The target is the protein component of ribonuclease P from Alphaproteobacteria.

Target sequence: MCSTLGDKNQSISSLKNRADFLRLNKSGKKWIAKNLIIQADEGTGEGRLRYGITVTKKTYKSAVKRNRIKRRLRALANDILKNKAIKNKDYVLIGRPSTLDAPYQTLEKDLIWCLKRMECHA

Starting nanobody, numbered sequentially along the chain: QVQLVESGGGSVQAGGSLRLSCAASGYPYQLLGLGWFRQAPGKEREGVAALDRLDDSTYYADSVKGRFTVSLDNAKNTVYLQMNSLKPEDTALYYCAATTRFITNPLDPRNYDYWGQGTQVTVSA

Structure prediction before any mutation:
């Protein structure tokens, strides 16, 4: 099957439904780190890791700054969640003001720390 | 389960100061909002000060602005309320409160899920 050649969606996928984001906000396990917040909850039972990203206008009114945070958190999800997080769970990464400019290595350490403390590290 | 325990209440003369503490336990890293509320006899519970952990912003009731300061010690999971220039009208039972939800109205007690038992503050003329 040719879809495995260059198809980056094979190991993780995105949360798309507003209902999933609302569920994670209401009932998901949370951990607040210095440079990001993570939420986690049980997935839909298909063995896949799903993730979403939230950066609010309270954090930054500038769309340019929110998009930079989103790009950094998306890279973080691909580098860390894909490889080090327990599968068949849903995750949401939430930007804080400091997510914009914190060193990337620090974001990696924060996320790994959160996953370990939440018992979601594979 | 999150548990909140207040301390630091007492009696003081007008113009004095007190510092209230609220120790959080039972997985406090999930708490997005932290607040202080008060209730005087015959009155409804009202918001005094709050802290939003999304961005560390703080909020104060108009009646206490400039006199009270809310702060958080993350290492100790303890919220403080420094109360200066106290007045007799500050006399009340003071409660620590917390929520796991994003804060929309930080001084509204209906937005908070966890509550301490309260600590009495009495300010005499």
């Amino acid at each position: 099957m040719c879809s495995t050649l260059g198809d980056k969606n094979q190991s993780i996928s995105s949360l798309k439904n507003r209902a999933d984001f609302l569920r994670l906000n209401k009932s998901g396990k949370k951990w607040i780190a210095k440079n990001l917040i993570i939420q986690a909850d049980e997935g839909t039972g298909e063995g896949r890791l799903r993730y979403g990203i939230t950066v609010t206008k309270k954090t930054y009114k500038s769309a340019v700054k929110r998009n930079r945070i989103k790009r950094r958190l998306r890279a973080l999800a691909n580098d860390i969640l894909k490889n080090k997080a327990i599968k068949n769970k849903d995750y949401v990464l939430i930007g804080r003001p400091s997510t914009l400019d914190a060193p990337y290595q620090t974001l990696e350490k924060d996320l790994i720390w959160c996953l370990k403390r939440m018992e979601c590290h594979a | 389960q999150v548990q909140l325990v207040e301390s630091g209440g007492g009696s003081v003369q007008a113009g004095g100061s007190l510092r209230l503490s609220c120790a959080a336990s039972g997985y406090p890293y999930q708490l997005l909002g932290l607040g202080w509320f008060r209730q005087a006899p015959g009155k409804e519970r009202e918001g005094v000060a709050a802290l939003d952990r999304l961005d560390d912003s703080t909020y104060y009731a108009d009646s206490v602005k400039g006199r009270f300061t809310v702060s958080l010690d993350n290492a100790k999971n303890t919220v403080y309320l420094q109360m200066n220039s106290l007045k007799p009208e500050d006399t009340a039972l003071y409660y620590c409160a917390a929520t796991t939800r994003f804060i929309t109205n930080p001084l509204d007690p209906r937005n908070y899920d966890y509550w301490g038992q309260g600590t009495q503050v009495t300010v005499s003329a």

All structures and effects on binding described here are computed predictions, not measurements.

## Trial 1: L32E

L32, in the binder's CDR1, packs against target K30 and I32. With glutamate there, predicted binding is greatly reduced, and no reliable pose emerges. Although a lysine is nearby, the site probably needs a nonpolar side chain, since burying a carboxylate against isoleucine is costly.

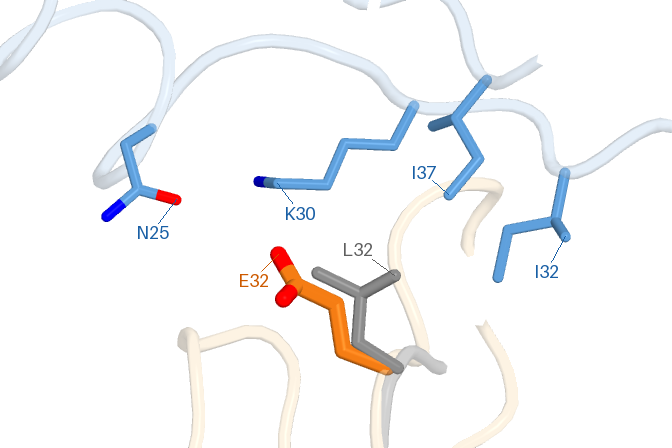
L32E, overlaid on the earlier pose near target K30 and I32, with the old side chain gray, the new one orange and target residues blue. The close-ups each come from a single predicted structure, whose polar contacts are dashed; the text counts only contacts that most of the models share.

## Trial 2: R101S + F102M

In CDR3, R101 has no steady contact, while F102 rests on target N25 and I94. The double mutant is predicted to bind more tightly and becomes the best design so far. Both new residues pack against target N25: S101 hydrogen-bonds to its backbone, and M102 reaches it through a backbone hydrogen bond. Slimmer side chains may let the loop settle closer, though neither mutation can be credited alone.

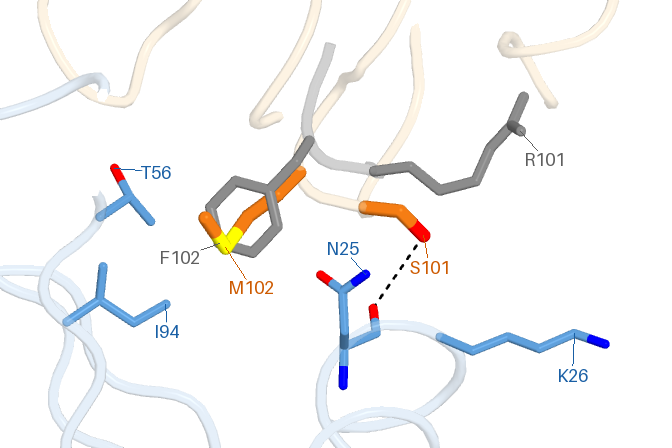
R101S and F102M beside target N25 and I94.

## Trial 3: D55G + S101R

D55, in CDR2, forms a salt bridge with target K58 and touches P97; S101 holds target N25. Computed binding goes down sharply, leaving no dependable pose. The pair removes side chains that engage two separate patches, and either loss could be responsible.

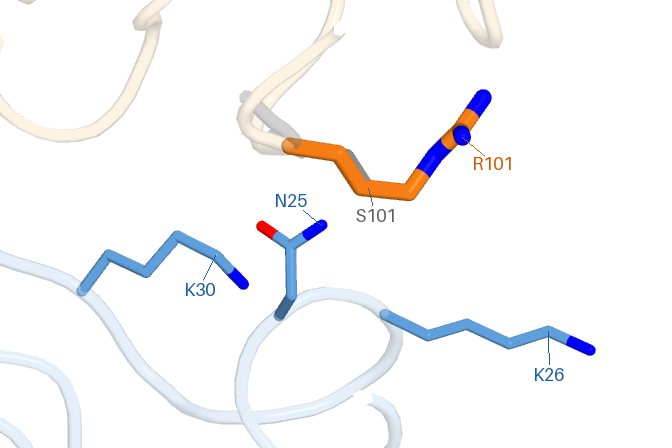
S101R near target N25, K26 and K30.

## Trial 4: L54F

L54 in CDR2 makes a backbone hydrogen bond to target R96. The phenylalanine variant is predicted to bind far more weakly and cannot be placed with confidence. A rigid ring may be too bulky to let the backbone approach its partner.

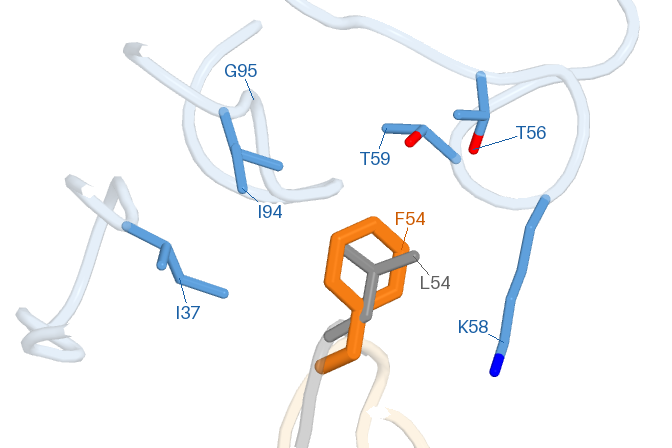
L54F among target I37, T56, K58 and I94.

## Trial 5: L31T + M102Y

L31 in CDR1 only grazes target I32, whereas M102 packs on and hydrogen-bonds to target N25. Predicted binding is much weaker. T31 still just brushes target I32, and Y102 packs on target N25 and I94 without the backbone hydrogen bond. The ring may hold CDR3 away, but a contribution from T31 cannot be excluded.

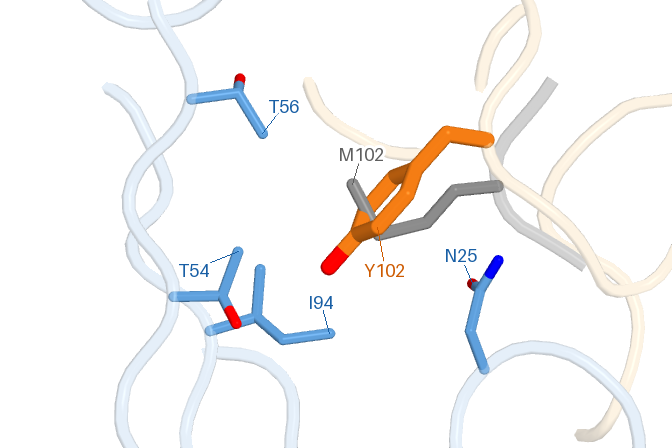
M102Y with target N25, T54, T56 and I94.

## Trial 6: D52E

D52 in CDR2 forms a salt bridge with target K58. Lengthening it to glutamate greatly reduces predicted binding, and the pose becomes uncertain. Because the charge is preserved, geometry is the likely cause: an extra methylene could misplace the carboxylate or crowd the loop.

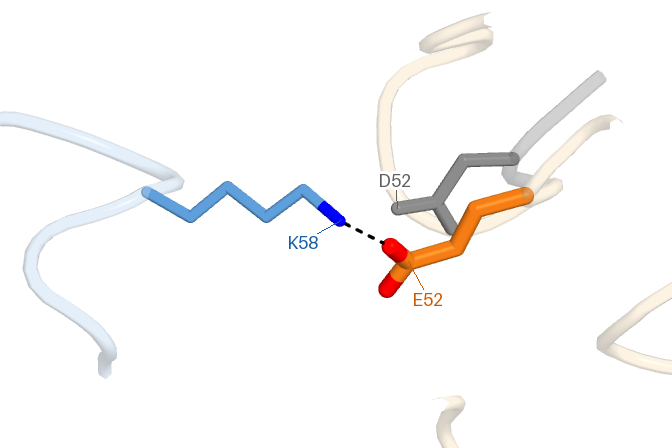
D52E beside target K58.

## Trial 7: Q30E + T100D

Both binder residues meet target K30, Q30 by packing and T100 through a backbone hydrogen bond. Computed binding drops steeply, with no convincing arrangement of the complex. Acids might seem suited to a lysine, but two close together may repel each other or shed water without adequate compensation.

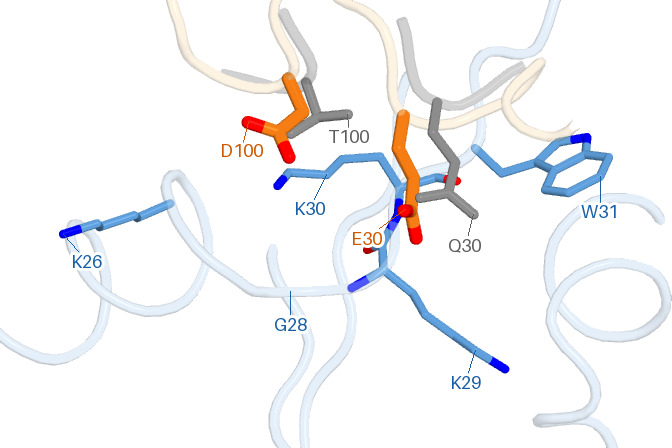
Q30E and T100D, overlaid on the earlier pose near target K26, K29 and K30.

## Trial 8: Y29D + D56P

Y29 in CDR1 lies against target W31 and pairs its backbone with target I32. D56 in CDR2 forms a salt bridge with target R96. Predicted binding is far weaker, and no trustworthy pose remains. Losing the aromatic surface, losing the charge pair or constraining CDR2 with proline could each contribute.

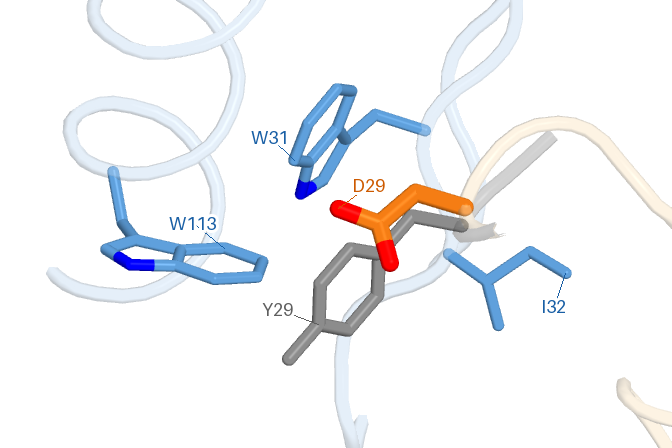
Y29D, overlaid on the earlier pose near target W31, I32 and W113.

## Trial 9: R53Y

R53 in CDR2 packs against target I32 and makes a backbone hydrogen bond to target R96. With tyrosine, computed binding falls a long way and the docking is unresolved. Arginine's long, flexible chain probably fits along the isoleucine in a way that a stiff ring cannot.

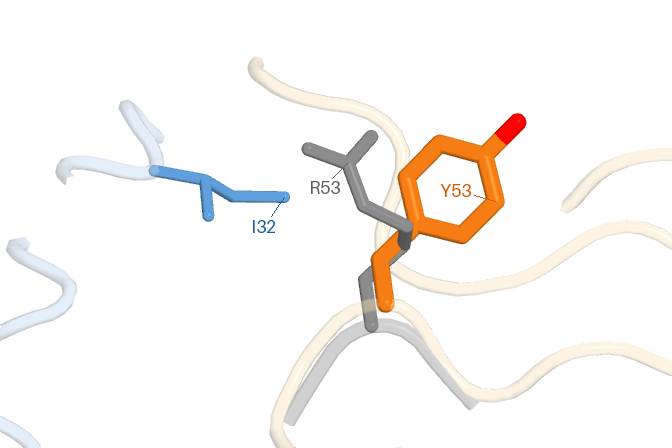
R53Y, overlaid on the earlier pose beside target I32.

## Trial 10: L31D

Binder L31 has only a marginal contact with target I32. The aspartate variant is predicted to bind much more weakly and has no well-defined pose. So small a contact does not explain the result; perhaps the leucine supports the shape of CDR1.

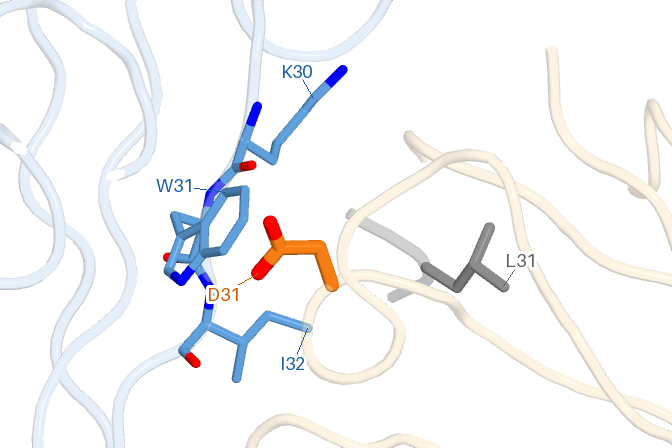
L31D, overlaid on the earlier pose near target K30, W31 and I32.

## Trial 11: S101R + M102I

Binder S101 and M102 each pack against target N25 and hydrogen-bond to it. Predicted binding is reduced. I102 keeps the backbone hydrogen bond and packs on target N25 and I94. R101 lies against target N25 and K26 but lacks serine's hydrogen bond. That loss, with a positive charge beside a lysine, may explain the decline, although isoleucine's share is unknown.

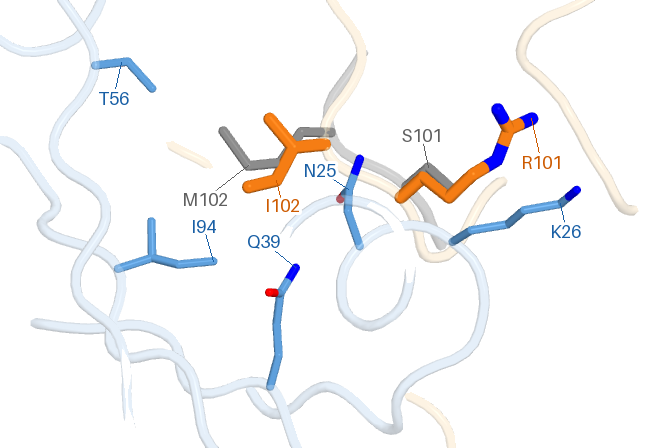
S101R and M102I near target N25, K26 and I94.

## Trial 12: R53S + T100I

Binder R53 contacts target I32 and R96, and T100 makes a backbone hydrogen bond to target K30. Computed binding goes down markedly, and no credible pose is found. Serine is probably too short to cover the target's isoleucine, while I100 puts a larger, nonpolar group at a polar site. Their effects cannot be separated.

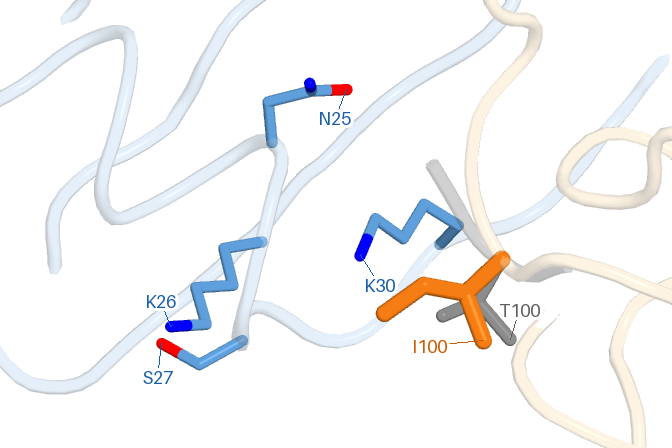
T100I, overlaid on the earlier pose near target N25, K26 and K30.

## Trial 13: Y29E + Y59F

Binder Y29 engages target W31 and the backbone of I32; Y59 in CDR2 hydrogen-bonds to target K58. This variant is predicted to bind more weakly. E29 still touches target W31 and gains a salt bridge with R117, but the backbone pairing disappears. F59, lacking a hydroxyl, hardly reaches target K58. The new charge pair apparently does not repay these losses.

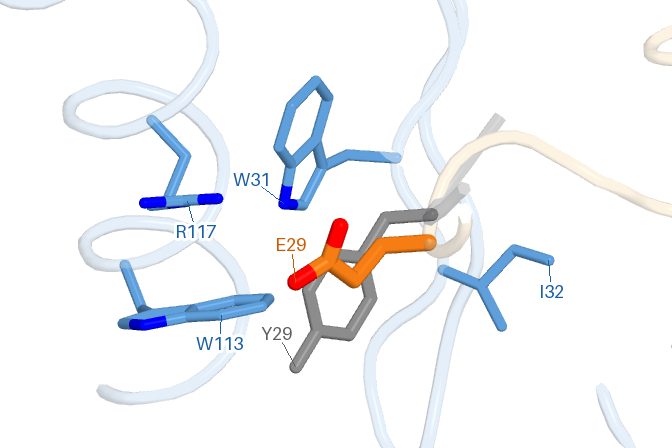
Y29E among target W31, I32, W113 and R117.

## Trial 14: M102T

Binder M102 packs on target N25 and makes a backbone hydrogen bond to it. Threonine leaves predicted binding much weaker. T102 hydrogen-bonds to target N25 but no longer packs there. Binder S101 also loses its hydrogen bond to that residue, and binder L32 loses its packing on target I37. A short, polar side chain seems unable to seat CDR3, with effects that spread to CDR1.

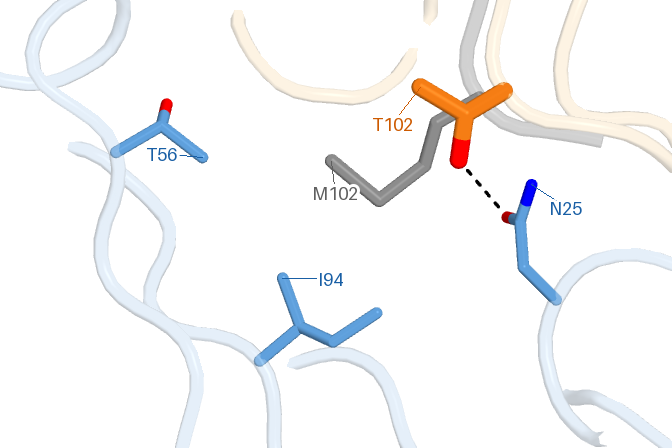
M102T with target N25, T56 and I94.

## Trial 15: D55A + S101N

Binder D55 contacts target K58 and P97, while S101 bonds to the backbone of target N25. Predicted binding is greatly reduced, with no settled pose. Alanine removes a charge suited to this basic patch, and asparagine may be too large for serine's place. As in trial 3, the blame cannot be divided.

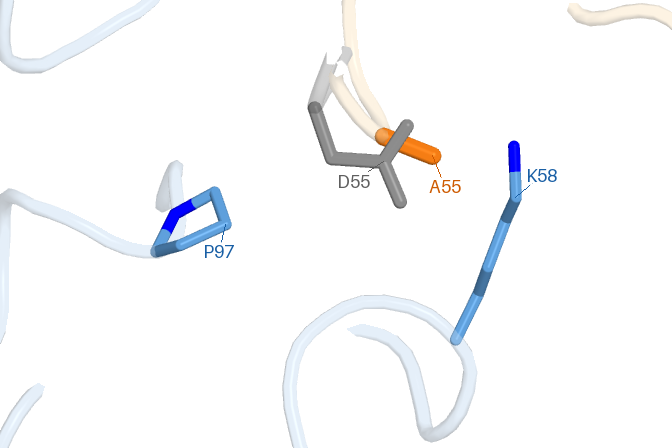
D55A, overlaid on the earlier pose beside target K58 and P97.

## Trial 16: Q30G

Q30 in CDR1 packs against target K30. With glycine, predicted binding is improved, making this the best design so far. G30 forms a backbone-to-backbone hydrogen bond with target K30. Removing the side chain probably gives the loop the room or flexibility to pair with the target strand.

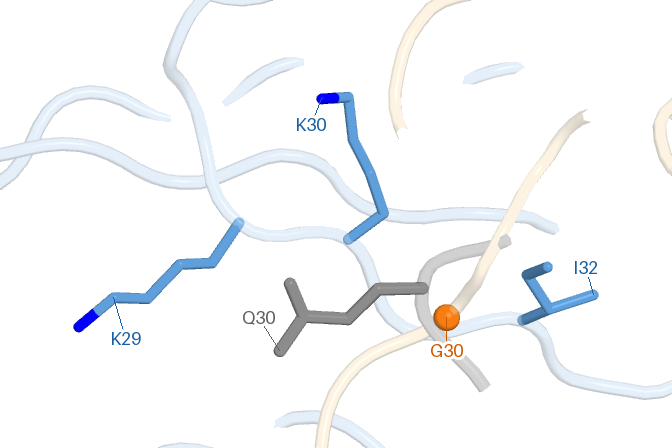
Q30G alongside target K29, K30 and I32.

## Trial 17: P28E

P28 in CDR1 rests on target H121. Predicted binding is essentially unchanged with glutamate, and the mutation is not carried forward. E28 packs on the same histidine, which suggests that this contact depends little on side-chain type.

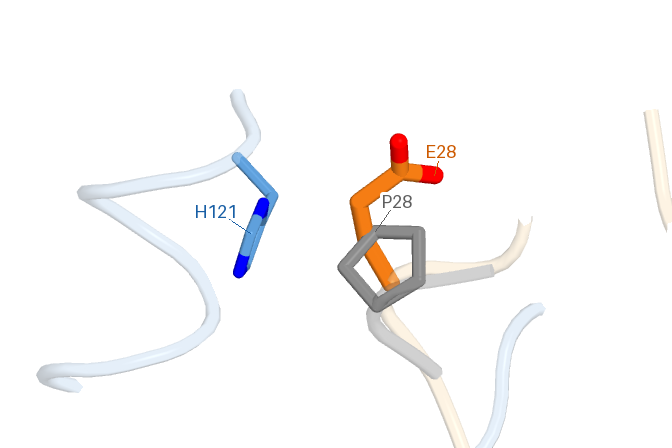
P28E beside target H121.

## Trial 18: L54I + T58P

In CDR2, L54 makes a backbone hydrogen bond to target R96, and T58 has no lasting contact. Computed binding goes up, and both mutations are kept. I54 retains the bond and adds packing on target I94, while P58 stays off the target. Binder Y59 now packs on target K58 and M102 on target T54, although binder D55 and S57 lose their polar bonds to target K58. Better packing, perhaps helped by proline stiffening the loop, may outweigh those losses, but neither mutation is tested alone.

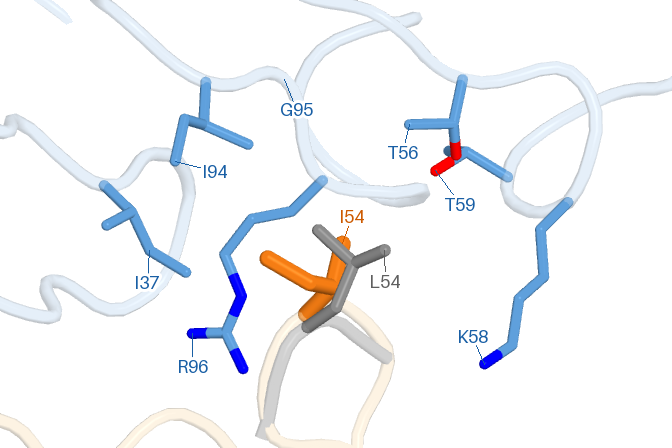
L54I among target I37, K58, I94 and R96.

## What the target wants

The best design overall carries Q30G + L54I + T58P + R101S + F102M. It is predicted to bind far more tightly than the starting nanobody, with a confidently modelled interface.

Final sequence: QVQLVESGGGSVQAGGSLRLSCAASGYPYGLLGLGWFRQAPGKEREGVAALDRIDDSPYYADSVKGRFTVSLDNAKNTVYLQMNSLKPEDTALYYCAATTSMITNPLDPRNYDYWGQGTQVTVSA

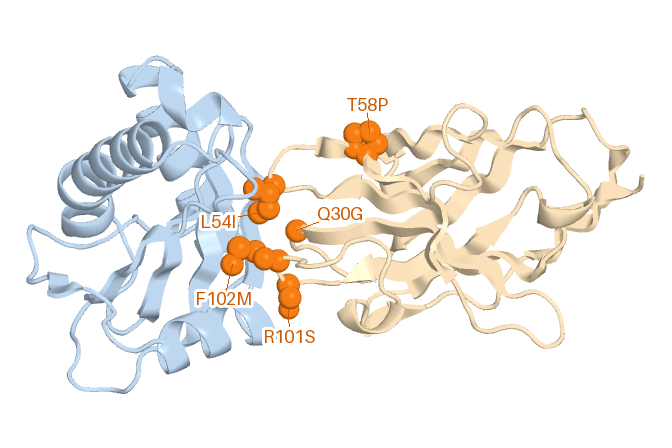
The final complex, with the target pale blue, the binder pale orange and the side chains that differ from the start as orange spheres.

In CDR1, the predictions favor glycine at 30 for backbone pairing with target K30, and leucine at 32 against target K30, I32 and I37. They also favor keeping L31, and Y29 on target W31. Position 28 tolerates glutamate.

In CDR2, they favor short acids facing the target's basic loops, with D52 at target K58 and D56 at target R96. Binder R53 covers target I32, and an aliphatic residue at 54 meets target I94. Binder D55 and Y59 pack on target P97 and K58 respectively, and P58 is accepted alongside I54.

In CDR3, they favor T100 at target K30, then a small hydrogen-bonding serine at 101 and a long, flexible methionine at 102 around target N25. The preferences at 29, 55, 56, 58, 59, 100 and 101 rest on paired mutations and are less certain.

The predictions argue against aromatic rings at 53 and 54, a longer acid at 52, threonine at 102 and acids at 31 or 32. Although the target is rich in positive charge, the modelled gains come with close packing and backbone hydrogen bonds, and none comes from adding negative charge.